# Mutating a minibinder against a hemerythrin-like protein

The target is a hemerythrin-like domain-containing protein from a Rhodospirillaceae bacterium.

Target sequence: MDWRKEYSVGVDQFDIDHKTIFDMISRLEAASTNLSSPELQEELFETLMEYTDDHFEREEQFMREVGYAGLVEHHGLHAEVDEELHRLYRKFRDGDEGIARDVVEFLREWWFVHILQVDMAYNPTK

Starting binder: MSEREESRRLKREFRRLMRRARDELAELGGDLDEIAEANIFLLFLLVYLRRQRRELSLEERIRALRRGFREYIRAFRASKQ

A model of the two together, with the target as the first chain:
């Protein structure tokens, strides 16, 4: 799954972040499919989680600055995915098989829905 | 210095270079796709350097990150001529 112009939220920084995240997910998928070392896969996974957290912080700061009324609910969605990602990361570190594939499938679906249904709301562009 | 503190310092430099890449590529006429490609390059360089923590000091890793950034910008500028 690749970022598409239709996924634009109207804020260049966040569009860049979203595309970067999709590309990172694809790199984790490739590393898992190619049976790259567990150390490389772990580092990619950890780096993806960190970048996602950094992006959420930037997005929520923007929502505060523009007075977006849905910030508390939006933060809740970010906190939920962060919690699930940490749960999956622990299973990955424990050596459970197929976790990288599970993470890729989960994140692709989550990000697609989140951008199209939730992120579009914080930029009124009027 | 603890491994945790070193990770924090490397990540801080990485974030600084990401901001610079965005600004510098935009000044050179880079579009959204081109800036995202630079982000991916820097992220993979970060992943690589984190895996080198037993081989390279923190200072050496920061220098490598900065060098990779400068070479990326140099190549990008040349591609726009």
């Amino acid at each position: 799954m690749d970022w598409r112009k239709e996924y634009s939220v109207g804020v260049d920084q966040f569009d860049i972040d979203h595309k970067t995240i999709f590309d990172m997910i694809s790199r984790l998928e490739a590393a898992s499919t190619n049976l790259s070392s567990p150390e490389l896969q772990e580092e990619l996974f950890e780096t993806l989680m960190e970048y996602t957290d950094d992006h959420f912080e930037r997005e929520e700061q923007f929502m505060r600055e523009v007075g977006y009324a849905g910030l508390v609910e939006h933060h809740g969605l970010h906190a939920e995915v962060d919690e699930e990602l940490h749960r999956l990361y622990r299973k990955f570190r424990d050596g459970d098989e197929g976790i990288a594939r599970d993470v890729v499938e989960f994140l692709r679906e989550w990000w697609f829905v989140h951008i199209l249904q939730v992120d579009m709301a914080y930029n009124p562009t009027k | 210095m603890s491994e945790r503190e070193e990770s924090r310092r490397l990540k801080r430099e990485f974030r600084r270079l990401m901001r610079r890449a965005r600004d510098e590529l935009a000044e050179l006429g880079g579009d959204l796709d081109e800036i995202a490609e630079a982000n991916i390059f820097l992220l993979f360089l970060l992943v690589y350097l984190r895996r080198q923590r037993r081989e390279l000091s923190l200072e050496e890793r920061i220098r490598a990150l900065r060098r990779g950034f400068r070479e990326y910008i140099r190549a990008f500028r040349a591609s726009k001529q």

Every structure and binding outcome here is a computer prediction, with nothing measured at the bench.

## 1. S7R + R22Y + R50A

Applied to the starting binder, our first parent, S7R + R22Y + R50A is predicted to disfavor binding. In helix 1, R7 only grazes the target, while Y22 trades a hydrogen bond to target Q13 for one to D12. In helix 2, alanine gives up R50's links to target E50 and T47, a plausible cost, though the mutations aren't separated.

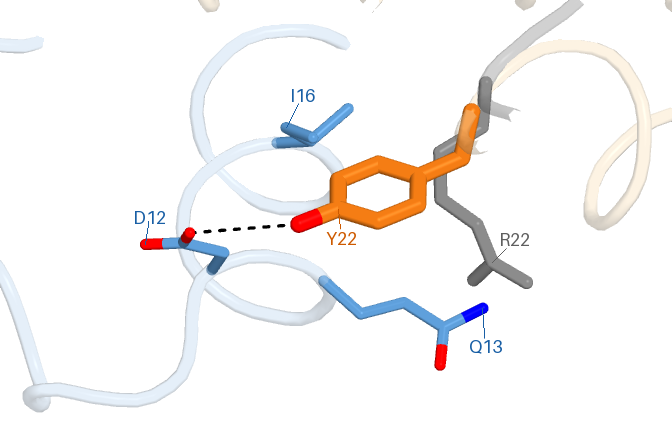
R22Y near target D12, Q13 and I16, with the old side chain gray, the new one orange and target residues blue. Each close-up shows one of several predicted models, with close polar atoms joined by dashes; the description keeps to bonds found in a majority of the models.

## 2. K11L + N39S

The K11L + N39S variant's predicted affinity drops sharply. The parent's K11 forms salt bridges with target E50 and D54, and its N39 hydrogen-bonds to target T20. Leucine has no charge and serine has less reach, but with no reliable model of this complex, either could be responsible.

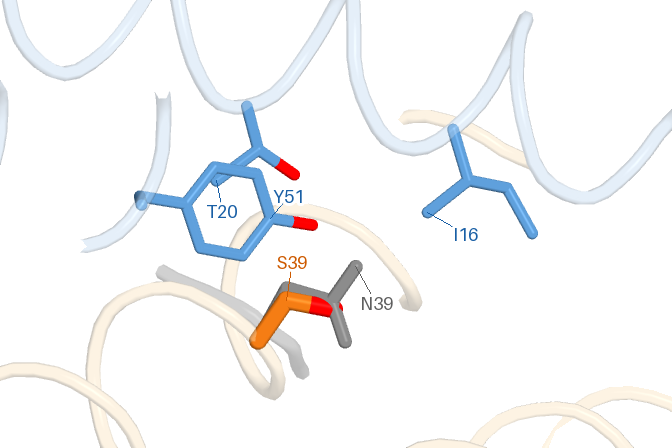
N39S with target I16, T20 and Y51.

## 3. R15A + F44S + R51Q

For R15A + F44S + R51Q, the modelled interface binds worse. A15 loses the salt bridge to target D54. S44 hydrogen-bonds to target R27 but no longer covers L44, and Q51 keeps target E43 while leaving L40. Lost positive charge and lost hydrophobic contact may both matter.

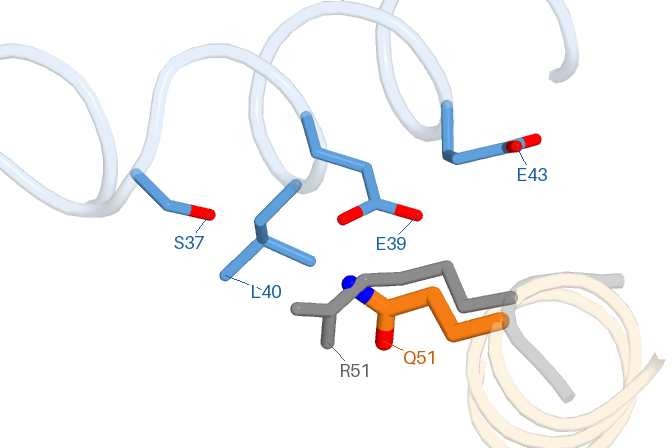
R51Q with target S37, E39, L40 and E43.

## 4. L32F + R50H

Applied to the parent, L32F + R50H is expected to disfavor binding. Binder L32 nestles among target W3, D15, I16 and K19, where a ring might fit poorly, and histidine is a weak substitute in R50's salt bridge. The variant's placement is too uncertain to check either idea.

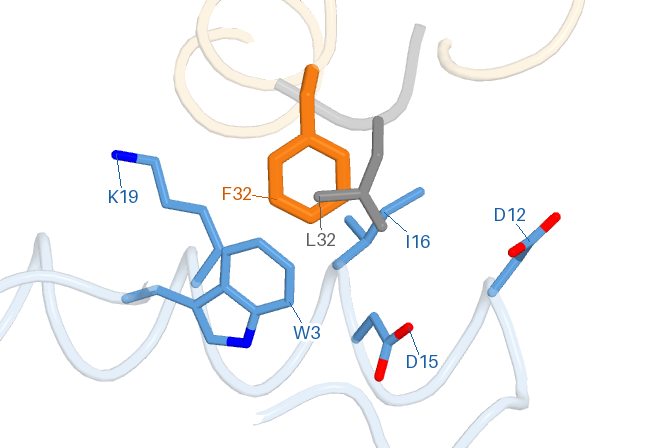
L32F with target W3, D12, D15, I16 and K19.

## 5. R22I + I40V

The R22I + I40V variant's predicted affinity is about unchanged. I22 loses the hydrogen bond to target Q13 and only brushes I16. The smaller V40 keeps target D23 and exchanges M24 for T20. Both positions appear to have some latitude.

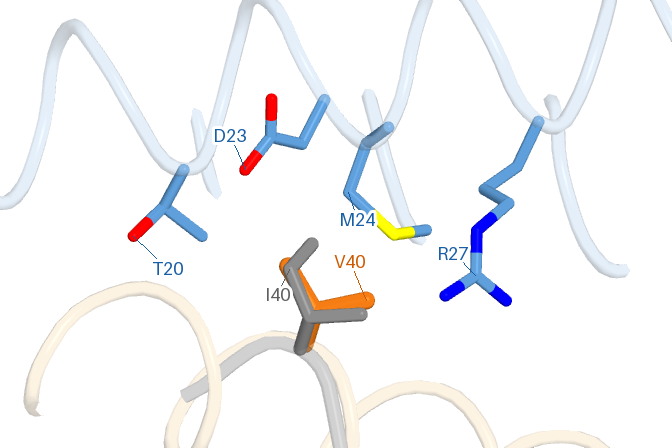
I40V with target T20, D23, M24 and R27.

## 6. M18W

For M18W, the interface is predicted to bind worse. Binder M18 rests against target Y51, whereas the larger tryptophan hardly reaches it, and a new hydrogen bond from binder N39 to Y51 doesn't compensate. Flexible methionine probably follows this surface better than a rigid ring.

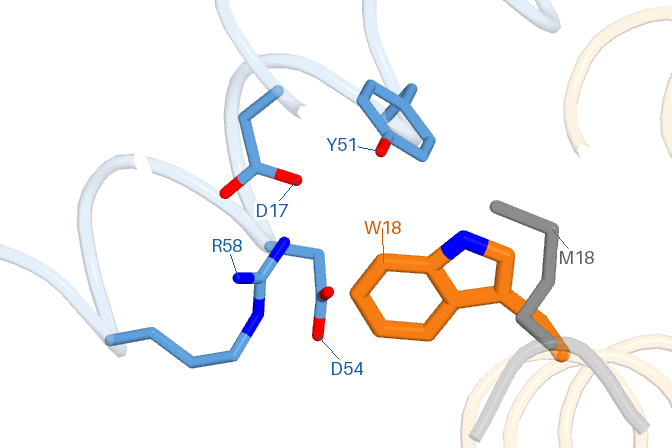
M18W with target D17, Y51, D54 and R58.

## 7. L32Q + L43S

Applied to the parent, L32Q + L43S favors binding in the prediction, and this variant becomes the parent. Q32 keeps target I16 and K19 but leaves W3 and D15, while S43 only skims M24 and Y51, where leucine sat snugly.

Over in helix 1, K11 gains salt bridges to target D53 and E57, and R15 gains one to E57. Perhaps shedding the leucines lets the binder settle closer to this acidic patch, though neither mutation can be credited alone.

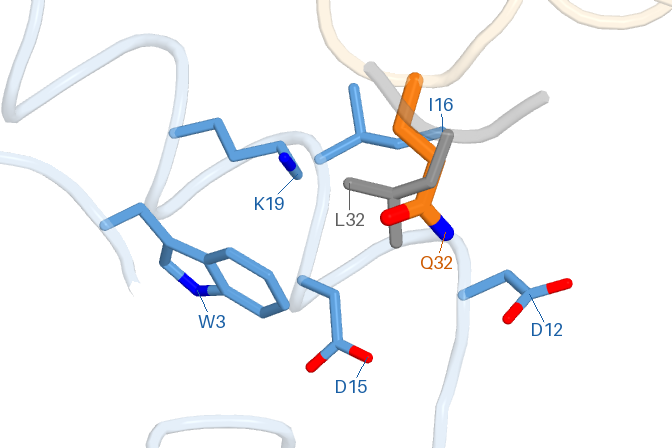
L32Q with target W3, D12, D15, I16 and K19.

## 8. N39T

The N39T variant's computed affinity falls steeply. In the parent, N39 hydrogen-bonds to target T20 and Y51. Threonine touches both but bonds to neither, and binder K11 loses target D53 and E57. Asparagine's amide, able to both donate and accept hydrogen bonds, seems to offer a geometry that a short hydroxyl side chain cannot.

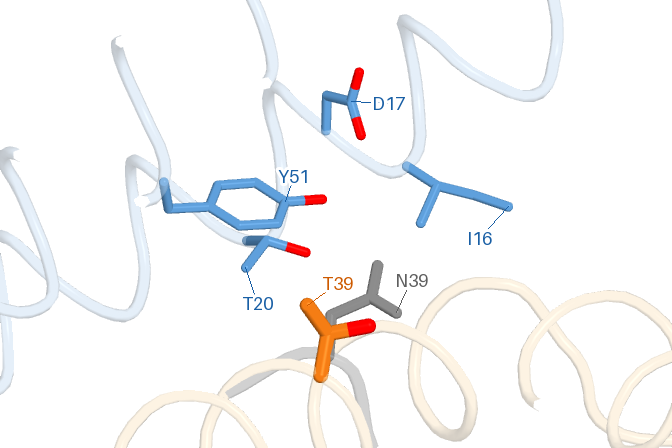
N39T with target I16, D17, T20 and Y51.

## 9. R15K

For R15K, the modelled interface binds better, so lysine is carried forward. Arginine paired with target D54 and E57, while lysine holds just E57. Binder K11 moves from target D53 and E57 to D54, and R22 regains its hydrogen bond to Q13. The slimmer side chain may let neighboring positive charges share the acidic patch more comfortably.

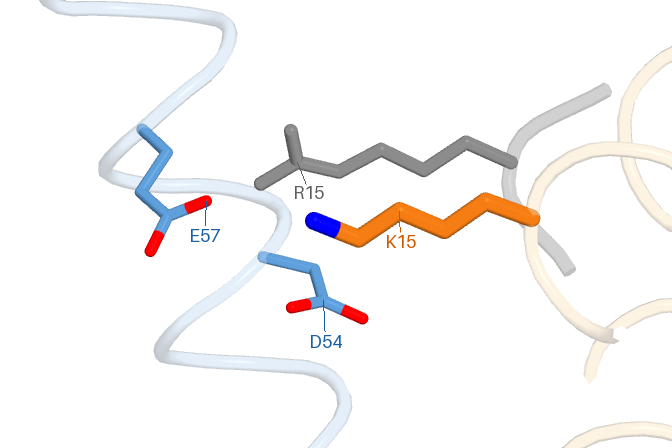
R15K with target D54 and E57.

## 10. D33N + R50V

Applied to the parent, D33N + R50V is predicted to strongly disfavor binding. Both mutations remove charges from helix 2: D33 pairs with target K19, and R50 with target E46 and E50. Losing those salt bridges is a likely cause, but the variant has no dependable docked structure.

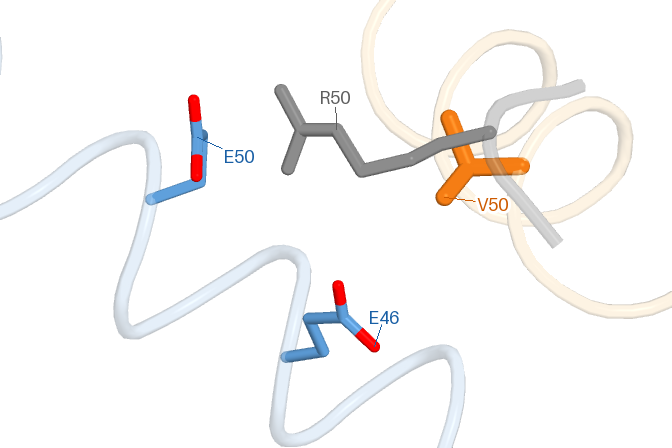
R50V, overlaid on the parent's pose, with target E46 and E50.

## 11. Q32K + F44E

The Q32K + F44E variant's predicted affinity decreases greatly. K32 forms salt bridges with target D12 and D15, and E44 with target R27. However, the phenylalanine's contacts with target L40, E43 and L44 vanish, as do salt bridges from binder K11, K15 and D33. New charge pairs apparently need not repay what they displace.

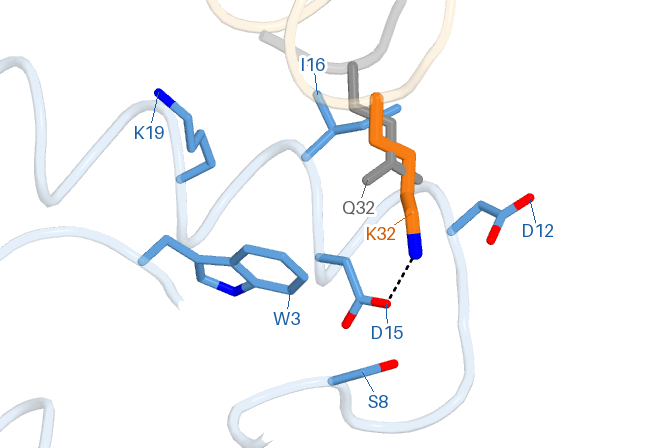
Q32K with target W3, S8, D12, D15, I16 and K19.

## 12. R50H

For R50H, the interface is expected to bind far worse. Arginine bridges target E46 and E50, while histidine, shorter and mostly neutral, just brushes E46. This lone mutation suggests that the site needs a long, positive side chain, consistent with variants 1, 4 and 10.

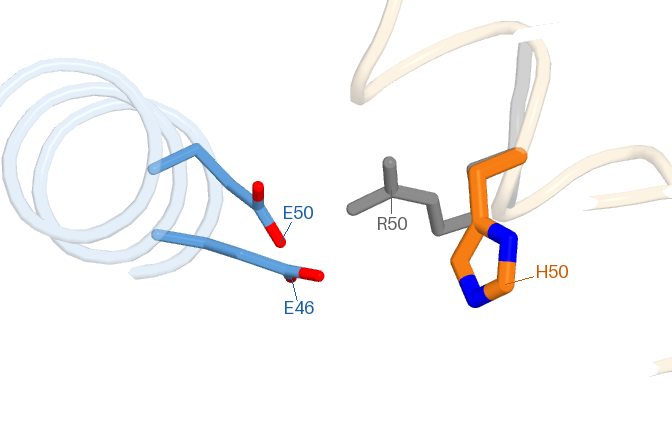
R50H with target E46 and E50.

## 13. Q32N + Y48A

Applied to the parent, Q32N + Y48A is roughly binding-neutral in the model. N32 keeps target I16, and binder D33 takes up the contact with K19 that it drops. Binder Y48 only grazed target E43, so alanine probably has little to lose. The parent stays.

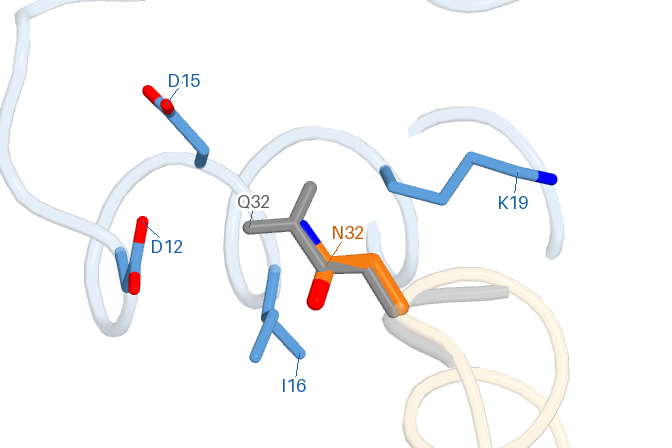
Q32N with target D12, D15, I16 and K19.

## 14. S7R + Q52R + F69H

The S7R + Q52R + F69H variant's predicted affinity increases, making it the new parent. Q52 had no lasting contact, but arginine there reaches target E39 and E43. Neither R7 nor H69, in helix 3, engages the target steadily. The added salt bridges are the most obvious explanation, although Q52R isn't tested alone.

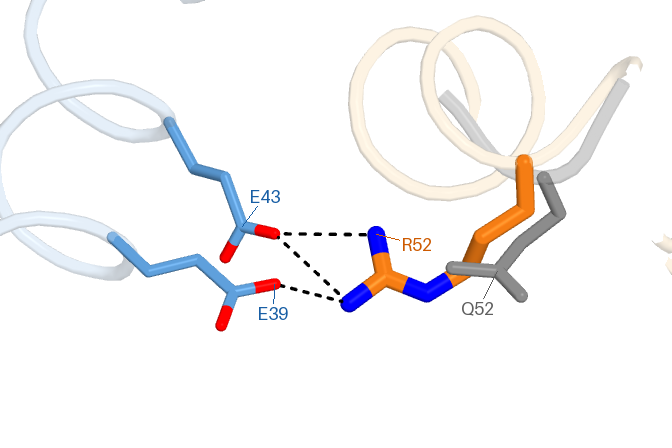
Q52R with target E39 and E43.

## 15. R51Y

For R51Y, the modelled interface binds much worse. The parent's R51 pairs with target E42, E43 and E46, while tyrosine lies against E39 and L40 instead. Binder R7 picks up E43 and E46, but K11 and K15 lose salt bridges to target E50 and E57. The glutamate cluster seems to need a positive charge at position 51.

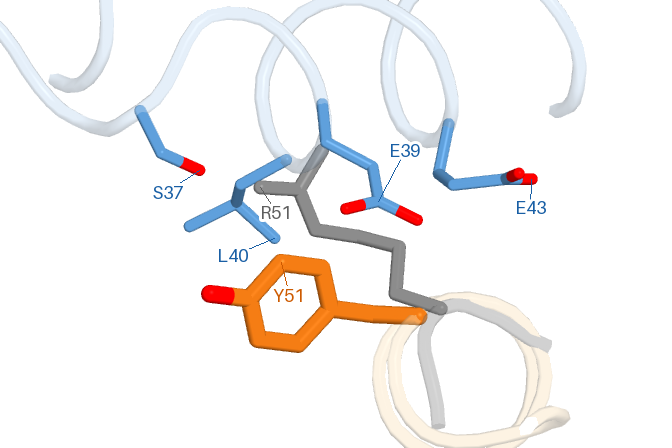
R51Y with target S37, E39, L40 and E43, the parent overlaid on the variant's pose.

## 16. F14W + E55D + R77V

Applied to the parent, F14W + E55D + R77V is predicted to be about binding-neutral. F14 scarcely met target D54, while tryptophan spreads across E50, Y51 and D54. Binder positions 55 and 77 make no steady contact before or after. Losses elsewhere, including R22's hydrogen bond to target Q13, may offset the larger footprint.

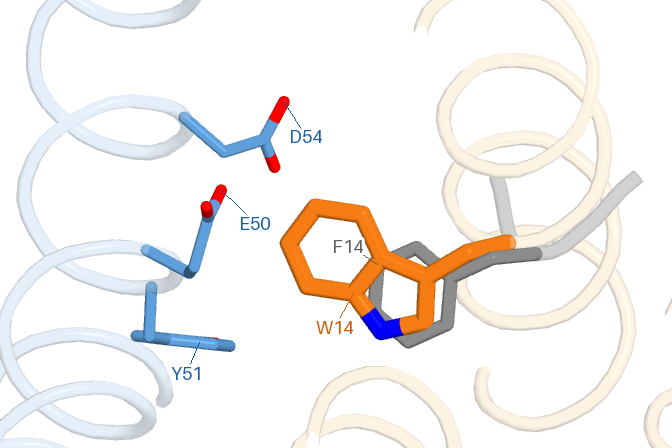
F14W with target E50, Y51 and D54.

## 17. K11R + M18V + A36M

The K11R + M18V + A36M variant's computed affinity declines. R11 keeps the salt bridge to target D54 but not E50, and V18 nearly loses target Y51. M36 adds target D23 to alanine's K19 and T20, yet binder N39, I40 and F44 each lose some packing. The thinner coverage of Y51 may contribute.

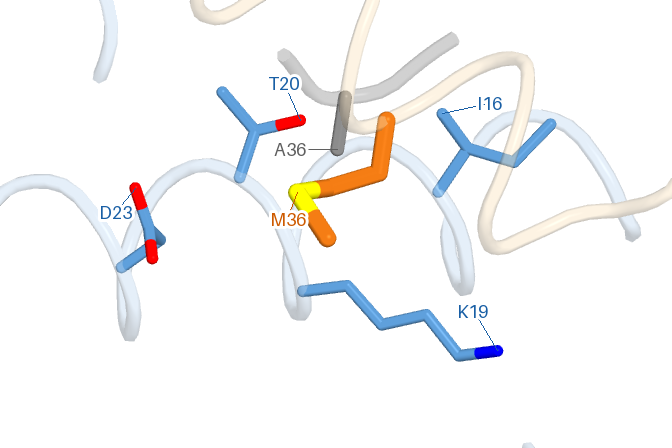
A36M with target I16, K19, T20 and D23.

## 18. I40R + R51Q

For I40R + R51Q, the interface is predicted to bind far worse. Binder I40 lies against target D23, M24 and R27, where arginine could meet a like charge, and glutamine cannot replace R51's salt bridges. No trustworthy pose emerges, so both explanations are tentative.

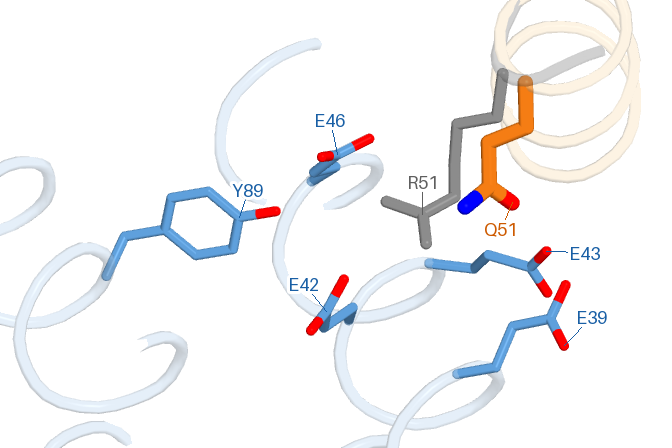
R51Q, overlaid on the parent's pose, with target E39, E42, E43, E46 and Y89.

## 19. F44E

Applied to the parent, F44E is predicted to disfavor binding. As in variant 11, glutamate pairs with target R27 and abandons L40, E43 and L44, while binder K11 and K15 lose salt bridges. With the mutation now isolated, covering the target's leucines looks more valuable than the new charge pair.

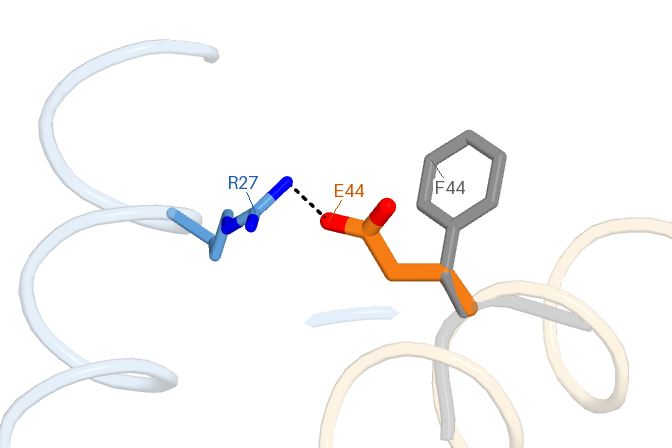
F44E with target R27, the parent overlaid on the variant's pose.

## What this target wants

The best design is variant 14, carrying S7R + R15K + L32Q + L43S + Q52R + F69H. Its interface is modelled with confidence, and it is predicted to bind far better than the start.

Final binder: MSEREERRRLKREFKRLMRRARDELAELGGDQDEIAEANIFLSFLLVYLRRRRRELSLEERIRALRRGHREYIRAFRASKQ

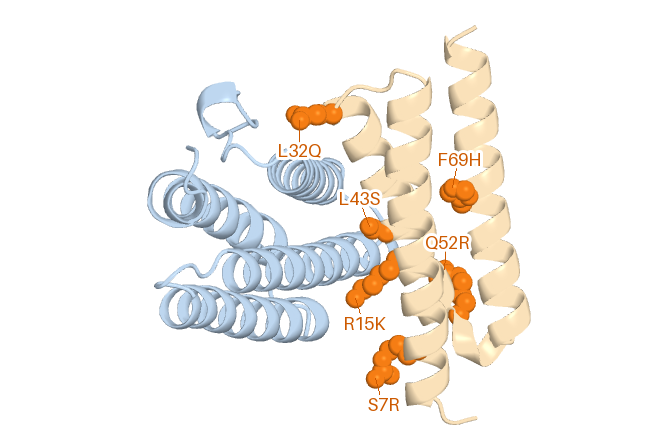
The final complex, target pale blue and binder pale orange, with side chains that differ from the start as orange spheres.

The predictions favor positive charge along the target's acidic face. Binder K11 and K15 serve target E50, D54 and E57, while R50, R51 and R52 meet the glutamates from E39 to E50. The single mutations support arginine at 50 and 51, and lysine over arginine at 15.

They also favor asparagine at binder position 39 for hydrogen bonds to target T20 and Y51, methionine at 18 against Y51, and a hydrophobic ring at 44 over target L40 and L44. Isoleucine or valine appears acceptable at 40, and a neutral amide at 32, with polar Q32 and S43 favored as a pair over leucines.

The modelled results argue against neutralizing R50 or R51, shortening N39, putting tryptophan at 18, or trading F44's hydrophobic contact for a salt bridge.